A nanobody against a DUF2835 domain-containing protein

The starting design is a nanobody that sets all three CDR loops against a patch of helices and loops on its target, a DUF2835 domain-containing protein from Gammaproteobacteria.

Target: MNEYILPIHLTALETEQLFYGSGLHHIVVTAENGLRVQLALRHLVPFITRDGISGRFRLRTNAQHAFISLEKL

Starting design: QVQLQESGGGLVQAGGSLRLSCAASRSPDRLIMMNWYRQPPGMQRELVATIIGNGGTEYADSVKGRFTISRDRARNTVYLQMNSLKPEDTGVYYCNAYYLSSEETGVLEYWGQGTQVTVSS

Computed backbone of the complex, before any changes:
Amino acid sequence: MNEYILPIHLTALETEQLFYGSGLHHIVVTAENGLRVQLALRHLVPFITRDGISGRFRLRTNAQHAFISLEKL
Amino acid sequence: QVQLQESGGGLVQAGGSLRLSCAASRSPDRLIMMNWYRQPPGMQRELVATIIGNGGTEYADSVKGRFTISRDRARNTVYLQMNSLKPEDTGVYYCNAYYLSSEETGVLEYWGQGTQVTVSS
Repeated sequence: MNEYILPIHLTALETEQLFYGSGLHHIVVTAENGLRVQLALRHLVPFITRDGISGRFRLRTNAQHAFISLEKL
Repeated sequence: QVQLQESGGGLVQAGGSLRLSCAASRSPDRLIMMNWYRQPPGMQRELVATIIGNGGTEYADSVKGRFTISRDRARNTVYLQMNSLKPEDTGVYYCNAYYLSSEETGVLEYWGQGTQVTVSS
């Protein structure tokens, strides 16, 4: 099991454009350890608010780098 | 409060097709994402297909090229077109939706009741 800490800060406008305008399926986030991590947009949906998405998130993946969980810290 | 109702399940021979529907009640809240999950007999529920508000779609590898998720905004309905069905596609299919609440700061999650799909060999 792999673990990454992802700082994510999207404004309300950026979030609107991403989820309602862009056509993208994923984003790339730089983890706190410097690694660039691809995250499917569907995993961020539970954390959307009227103010966007903001926080530090713990991502867990299996040994093949498949998604297990995303938790807001 | 949103209610989701699946329909379109049934018994079909291998190689056949079915179209599942997930009808949502009207809501002032805004749909962010709709998922189709399935639960094969004796197994855990697994994600099959996703559609996001921007129109983006994703599919489980096991169904790519055979299943298509689509949305009819006018009817508040999301479809799953299932072609070239195999016995391993058998299970209860659930729709799952996330809405951005007009009244609260977060999202609201809803599940349908499920519809049985049985693919005979």

Numbering is sequential along each chain, with no antibody scheme. In CDR1, Arg30 forms a salt bridge with target Glu16, while Ile32 and Met33 lie against target Val45. In CDR2, Thr50 hydrogen-bonds to target Arg42, Ile52 rests on target Leu41, and Asn54 bonds to the target backbone at Leu18, Phe19 and Leu24. From CDR3, Tyr98 and Val107 cover a hydrophobic patch formed by target Val45, Pro46 and Ile48.

All structures and binding effects here come from computer models, not measurements. Each step makes substitutions in the working design, the best nanobody so far.

Step 1. Glu58 to Asn with Tyr98 to Ile is predicted to bind far more weakly. Glu58 only grazes the target, whereas Tyr98 covers target Val45 and Pro46, so losing the ring is the likelier cause. The variant has no reliable pose in which to check this.

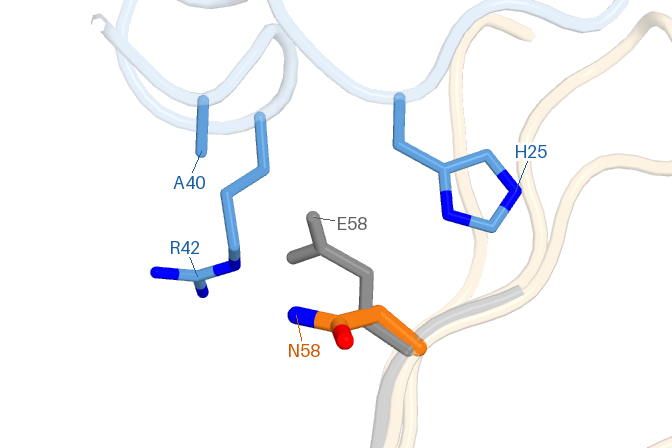
Glu58 to Asn, overlaid on the earlier pose near target His25, Ala40 and Arg42, with the old side chain gray, the new one orange and target residues blue. Each close-up shows one of several predicted models, with close polar atoms joined by dashes; some don't hold up in repeat predictions, and the text doesn't count them.

Step 2. Tyr98 to Ile, now paired with Leu100 to Tyr, again gives much weaker predicted binding. No convincing pose emerges. An aromatic ring at position 100, near target Tyr20 and Ile48, apparently cannot make up for the one removed.

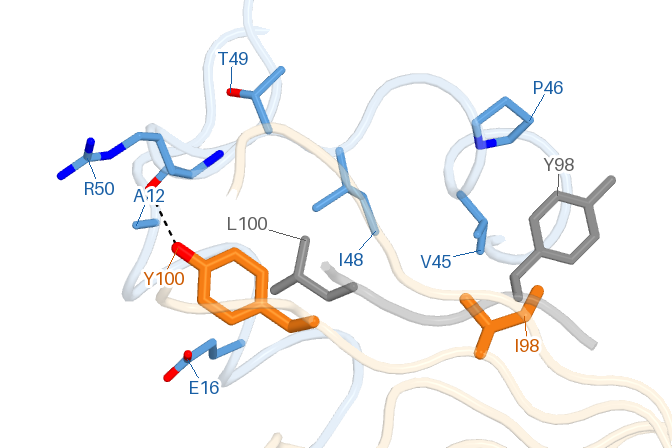
Leu100 to Tyr and Tyr98 to Ile, with target Glu16, Val45, Pro46 and Ile48.

Step 3. With Ile32 to Val and Val107 to Pro, the nanobody is predicted to bind more tightly. Both positions give up target Ile48, but Val32 picks up target Phe19 and Tyr20, and binder Leu100 settles onto target Tyr20 and Ile48. The shorter side chain at 32 may let the loops seat better, though neither change is tested alone. Both enter the working design.

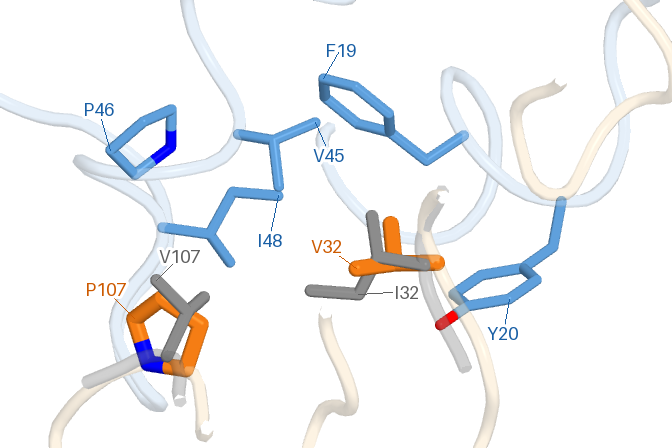
Ile32 to Val and Val107 to Pro, with target Phe19, Tyr20, Pro46 and Ile48.

Step 4. Asn54 to Lys, Glu58 to Leu, Glu103 to Arg and Pro107 to Val together weaken predicted binding. Lys54 touches target Tyr20 but makes none of asparagine's hydrogen bonds to the target backbone. That loss plausibly outweighs the new packing of Leu58 on target Arg42 and Val107 on target Ile48.

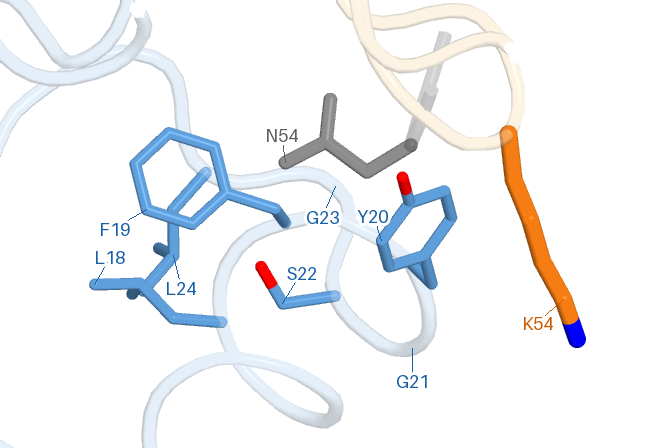
Asn54 to Lys beside the target segment from Leu18 to Leu24.

Step 5. A variant carrying Arg30 to Lys, Val32 to Ser, Ile52 to Thr and Tyr98 to Trp is predicted to bind far more weakly. It cannot be placed with confidence. Serine and threonine bring hydroxyls to positions that pack against target Phe19, Val45 and Leu41, probably a poor exchange, although the other substitutions may contribute.

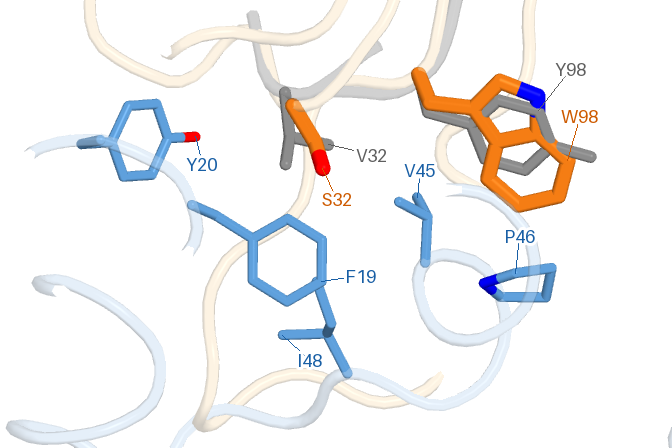
Tyr98 to Trp and Val32 to Ser, overlaid on the earlier pose near target Phe19, Tyr20, Val45 and Pro46.

Step 6. Thr50 to Ala, Asn54 to Leu, Gly56 to Leu and Tyr98 to Ser sharply weaken predicted binding. The pose becomes uncertain. The set removes the hydroxyl that bonds to target Arg42, the amide that engages the target backbone and the ring over target Val45, and any of these could matter.

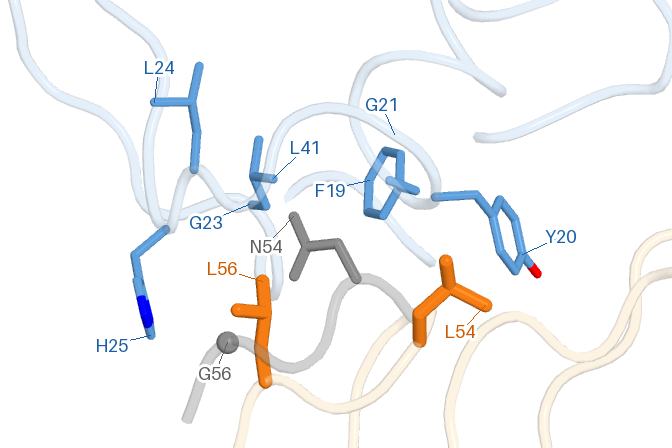
Asn54 to Leu and Gly56 to Leu, with target Phe19, Tyr20, Leu24 and His25.

Step 7. Combining Gly53 to Ala, Glu58 to Asp, Leu100 to Arg and Pro107 to Val gives a design predicted to bind more tightly. Arg100 keeps leucine's packing on target Tyr20 and Ile48, adding a salt bridge to target Glu16 and a hydrogen bond to the backbone of target Thr49. Asp58 pairs with target Arg42, which the longer glutamate hardly engaged, although binder Thr50 loses its hydrogen bond there. Ala53 meets target Tyr20, and Val107 regains target Ile48. Better charge pairing is a reasonable explanation, but the credit belongs to the set, and all four are carried forward.

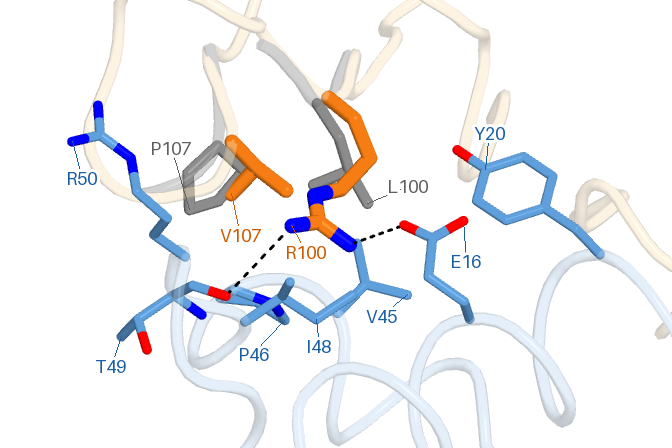
Leu100 to Arg and Pro107 to Val, with target Glu16, Tyr20, Pro46, Ile48 and Thr49.

Step 8. Val32 to Ile with Ala53 to Ser is predicted to bind more weakly. Ile32 adds target Ile48 and Ser53 stays on target Tyr20, so the local contacts do not explain it. The cost may lie elsewhere: binder Gly56 loses its hydrogen bond to target His25, and binder Arg100 leaves target Tyr20.

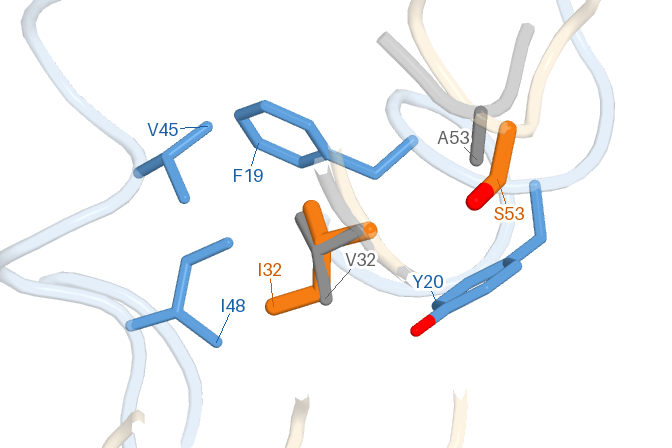
Val32 to Ile and Ala53 to Ser, with target Phe19, Tyr20, Val45 and Ile48.

Step 9. After Asn54 to Asp, Gly56 to Asn, Glu103 to Arg and Val107 to Trp, predicted binding is far weaker. The nanobody adopts a different pose, with Trp107 against target Ala12, Thr15 and Glu16, and the hydrogen bonds from position 54 disappear. Aspartate's carboxylate cannot donate to backbone carbonyls, and the bulky indole may also encourage the shift.

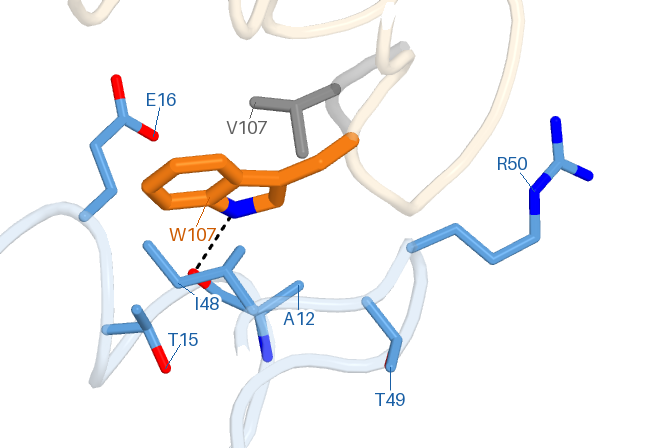
Val107 to Trp, with the old binder overlaid on the new pose near target Ala12, Thr15, Glu16 and Ile48.

Step 10. Gly56 to Asp, Tyr98 to Val, Arg100 to His and Glu104 to Asn yield a variant predicted to bind much more weakly. Its pose is unresolved. Histidine is probably too short and too weakly charged to replace arginine at target Glu16, and the ring over target Val45 and Pro46 is gone again.

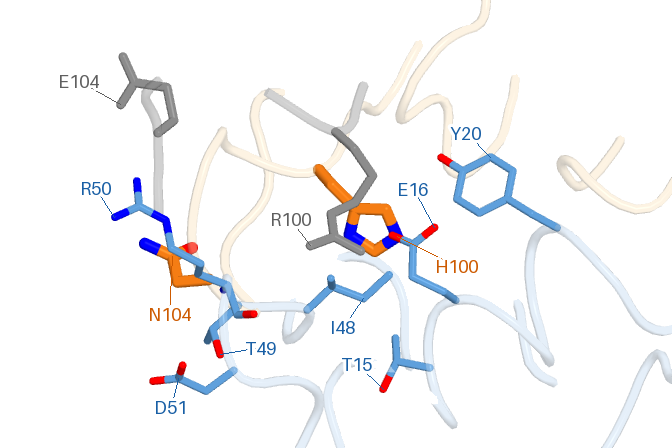
Arg100 to His and Glu104 to Asn, overlaid on the earlier pose near target Glu16, Tyr20, Thr49 and Arg50.

Step 11. With Arg30 to Asp and Gly55 to Ser, binding is predicted to be far weaker. Position 55 stays peripheral, but Asp30 loses the salt bridge and brings a like charge near target Glu16, the likelier problem. Binder Arg100 also lets go of target Ile48 and Thr49.

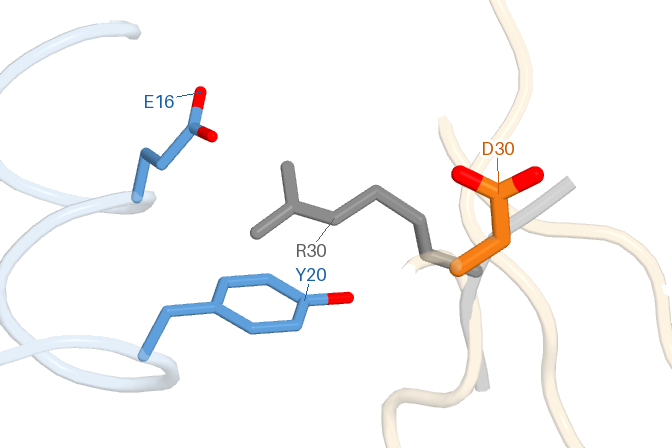
Arg30 to Asp, with target Glu16 and Tyr20.

Step 12. The combination of Ala53 to Ile, Glu104 to Gln, Gly106 to Lys and Val107 to Ile is predicted to bind far more weakly. Gln104 gains a backbone hydrogen bond with target Arg50, but binder Ile107 and Tyr98 both come off target Pro46, and binder Asn54 loses its bond with target Phe19. The added bulk may unseat the loops.

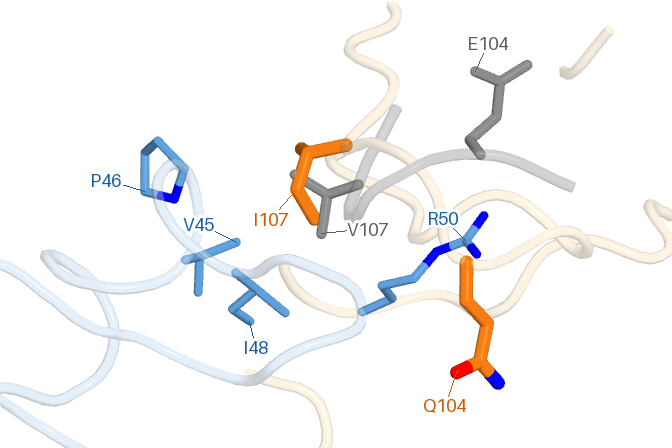
Val107 to Ile and Glu104 to Gln, with target Pro46, Ile48 and Arg50.

Step 13. Met33 to Glu, Ile52 to Leu, Asp58 to Glu and Val107 to Pro greatly weaken predicted binding. There is no dependable pose. Met33 lies on target Arg42 and Val45; glutamate might suit the arginine, but burying its charge against valine is probably costly. The aspartate that pairs with target Arg42 is also gone.

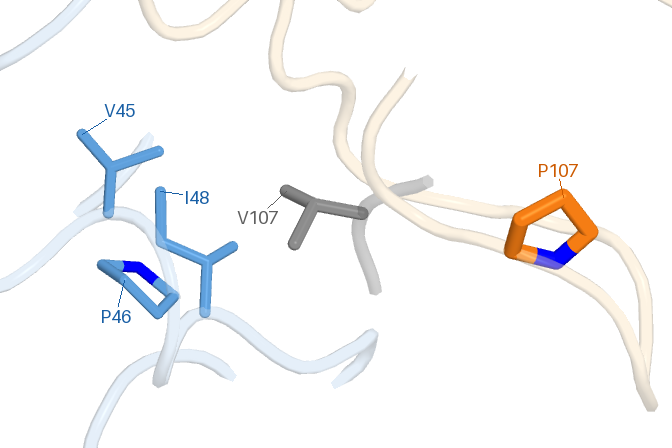
Val107 to Pro, overlaid on the earlier pose near target Val45, Pro46 and Ile48.

Step 14. With Val32 to Pro, Thr50 to Asn, Tyr98 to Pro and Glu104 to Leu, the nanobody is predicted to bind much more weakly. It finds no clear placement. Both prolines replace residues that cover target Val45, and they may also distort the backbone supporting the loops.

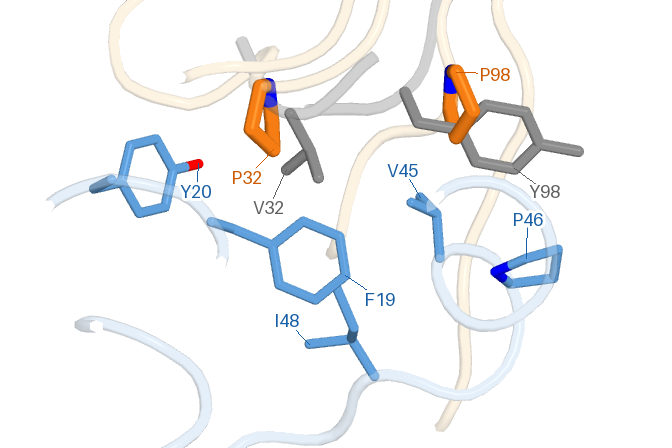
Val32 to Pro and Tyr98 to Pro, overlaid on the earlier pose near target Phe19, Val45 and Pro46.

Step 15. Val32 to Ile with Val107 to Leu is predicted to bind far more weakly. Ile32 touches more of the target, while Leu107 trades target Ile48 for Val45. Meanwhile, hydrogen bonds vanish between binder Leu31 and target Tyr20, and between binder Arg100 and target Thr49. The patch seems to have little room for extra bulk.

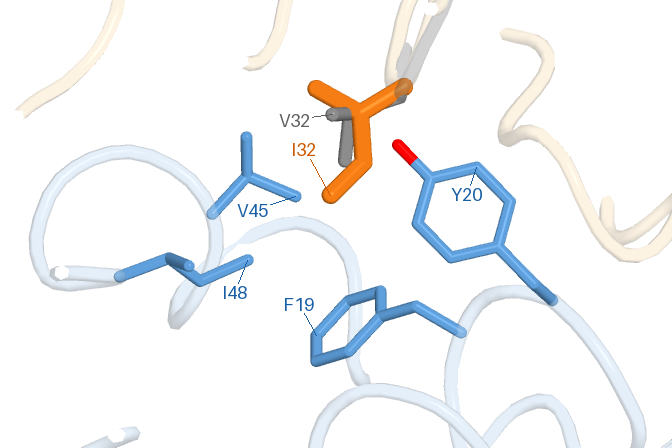
Val32 to Ile, with target Phe19, Tyr20, Val45 and Ile48.

Step 16. Ile52 to Leu and Gly106 to Asn give weaker predicted binding. Leu52 still lies on target Leu41 and Arg42, and Asn106 only brushes the surface. Binder Gly56 loses its hydrogen bond to target His25, but otherwise the contacts explain little.

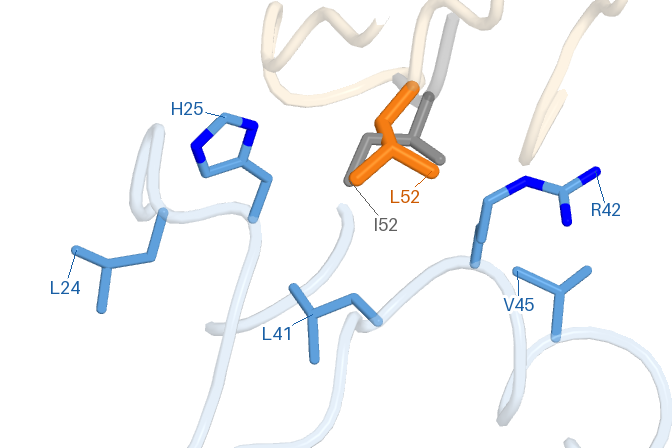
Ile52 to Leu, with target His25, Leu41 and Arg42.

The best design is the one from step 7, predicted to bind far more tightly than the start, with moderate confidence in its modelled interface. It carries Ile32 to Val, Gly53 to Ala, Glu58 to Asp and Leu100 to Arg, with position 107 back at valine.

Final design: QVQLQESGGGLVQAGGSLRLSCAASRSPDRLVMMNWYRQPPGMQRELVATIIANGGTDYADSVKGRFTISRDRARNTVYLQMNSLKPEDTGVYYCNAYYRSSEETGVLEYWGQGTQVTVSS

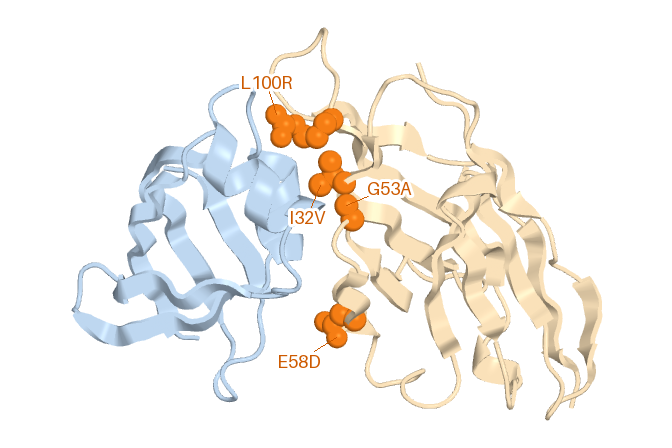
The final complex, with the target pale blue, the binder pale orange and side chains that differ from the start as orange spheres.

For this target, the predictions favor a snug hydrophobic centre flanked by matched charges. Binder Val32, Met33, Ile52, Tyr98 and Val107 cover target Phe19, Leu41, Val45, Pro46 and Ile48, with a small Ala53 against target Tyr20. Around them, Arg30 and Arg100 pair with target Glu16, Asp58 pairs with target Arg42, and the neutral amide of Asn54 engages the target backbone.

Because substitutions always come in groups, each preference is an inference. Still, every variant replacing binder Arg30, Ile52, Asn54 or Tyr98 is predicted to bind more weakly. The predictions also argue against small polar or charged replacements in the hydrophobic centre, and against side chains larger than valine at binder positions 32 and 107, even when they add contacts.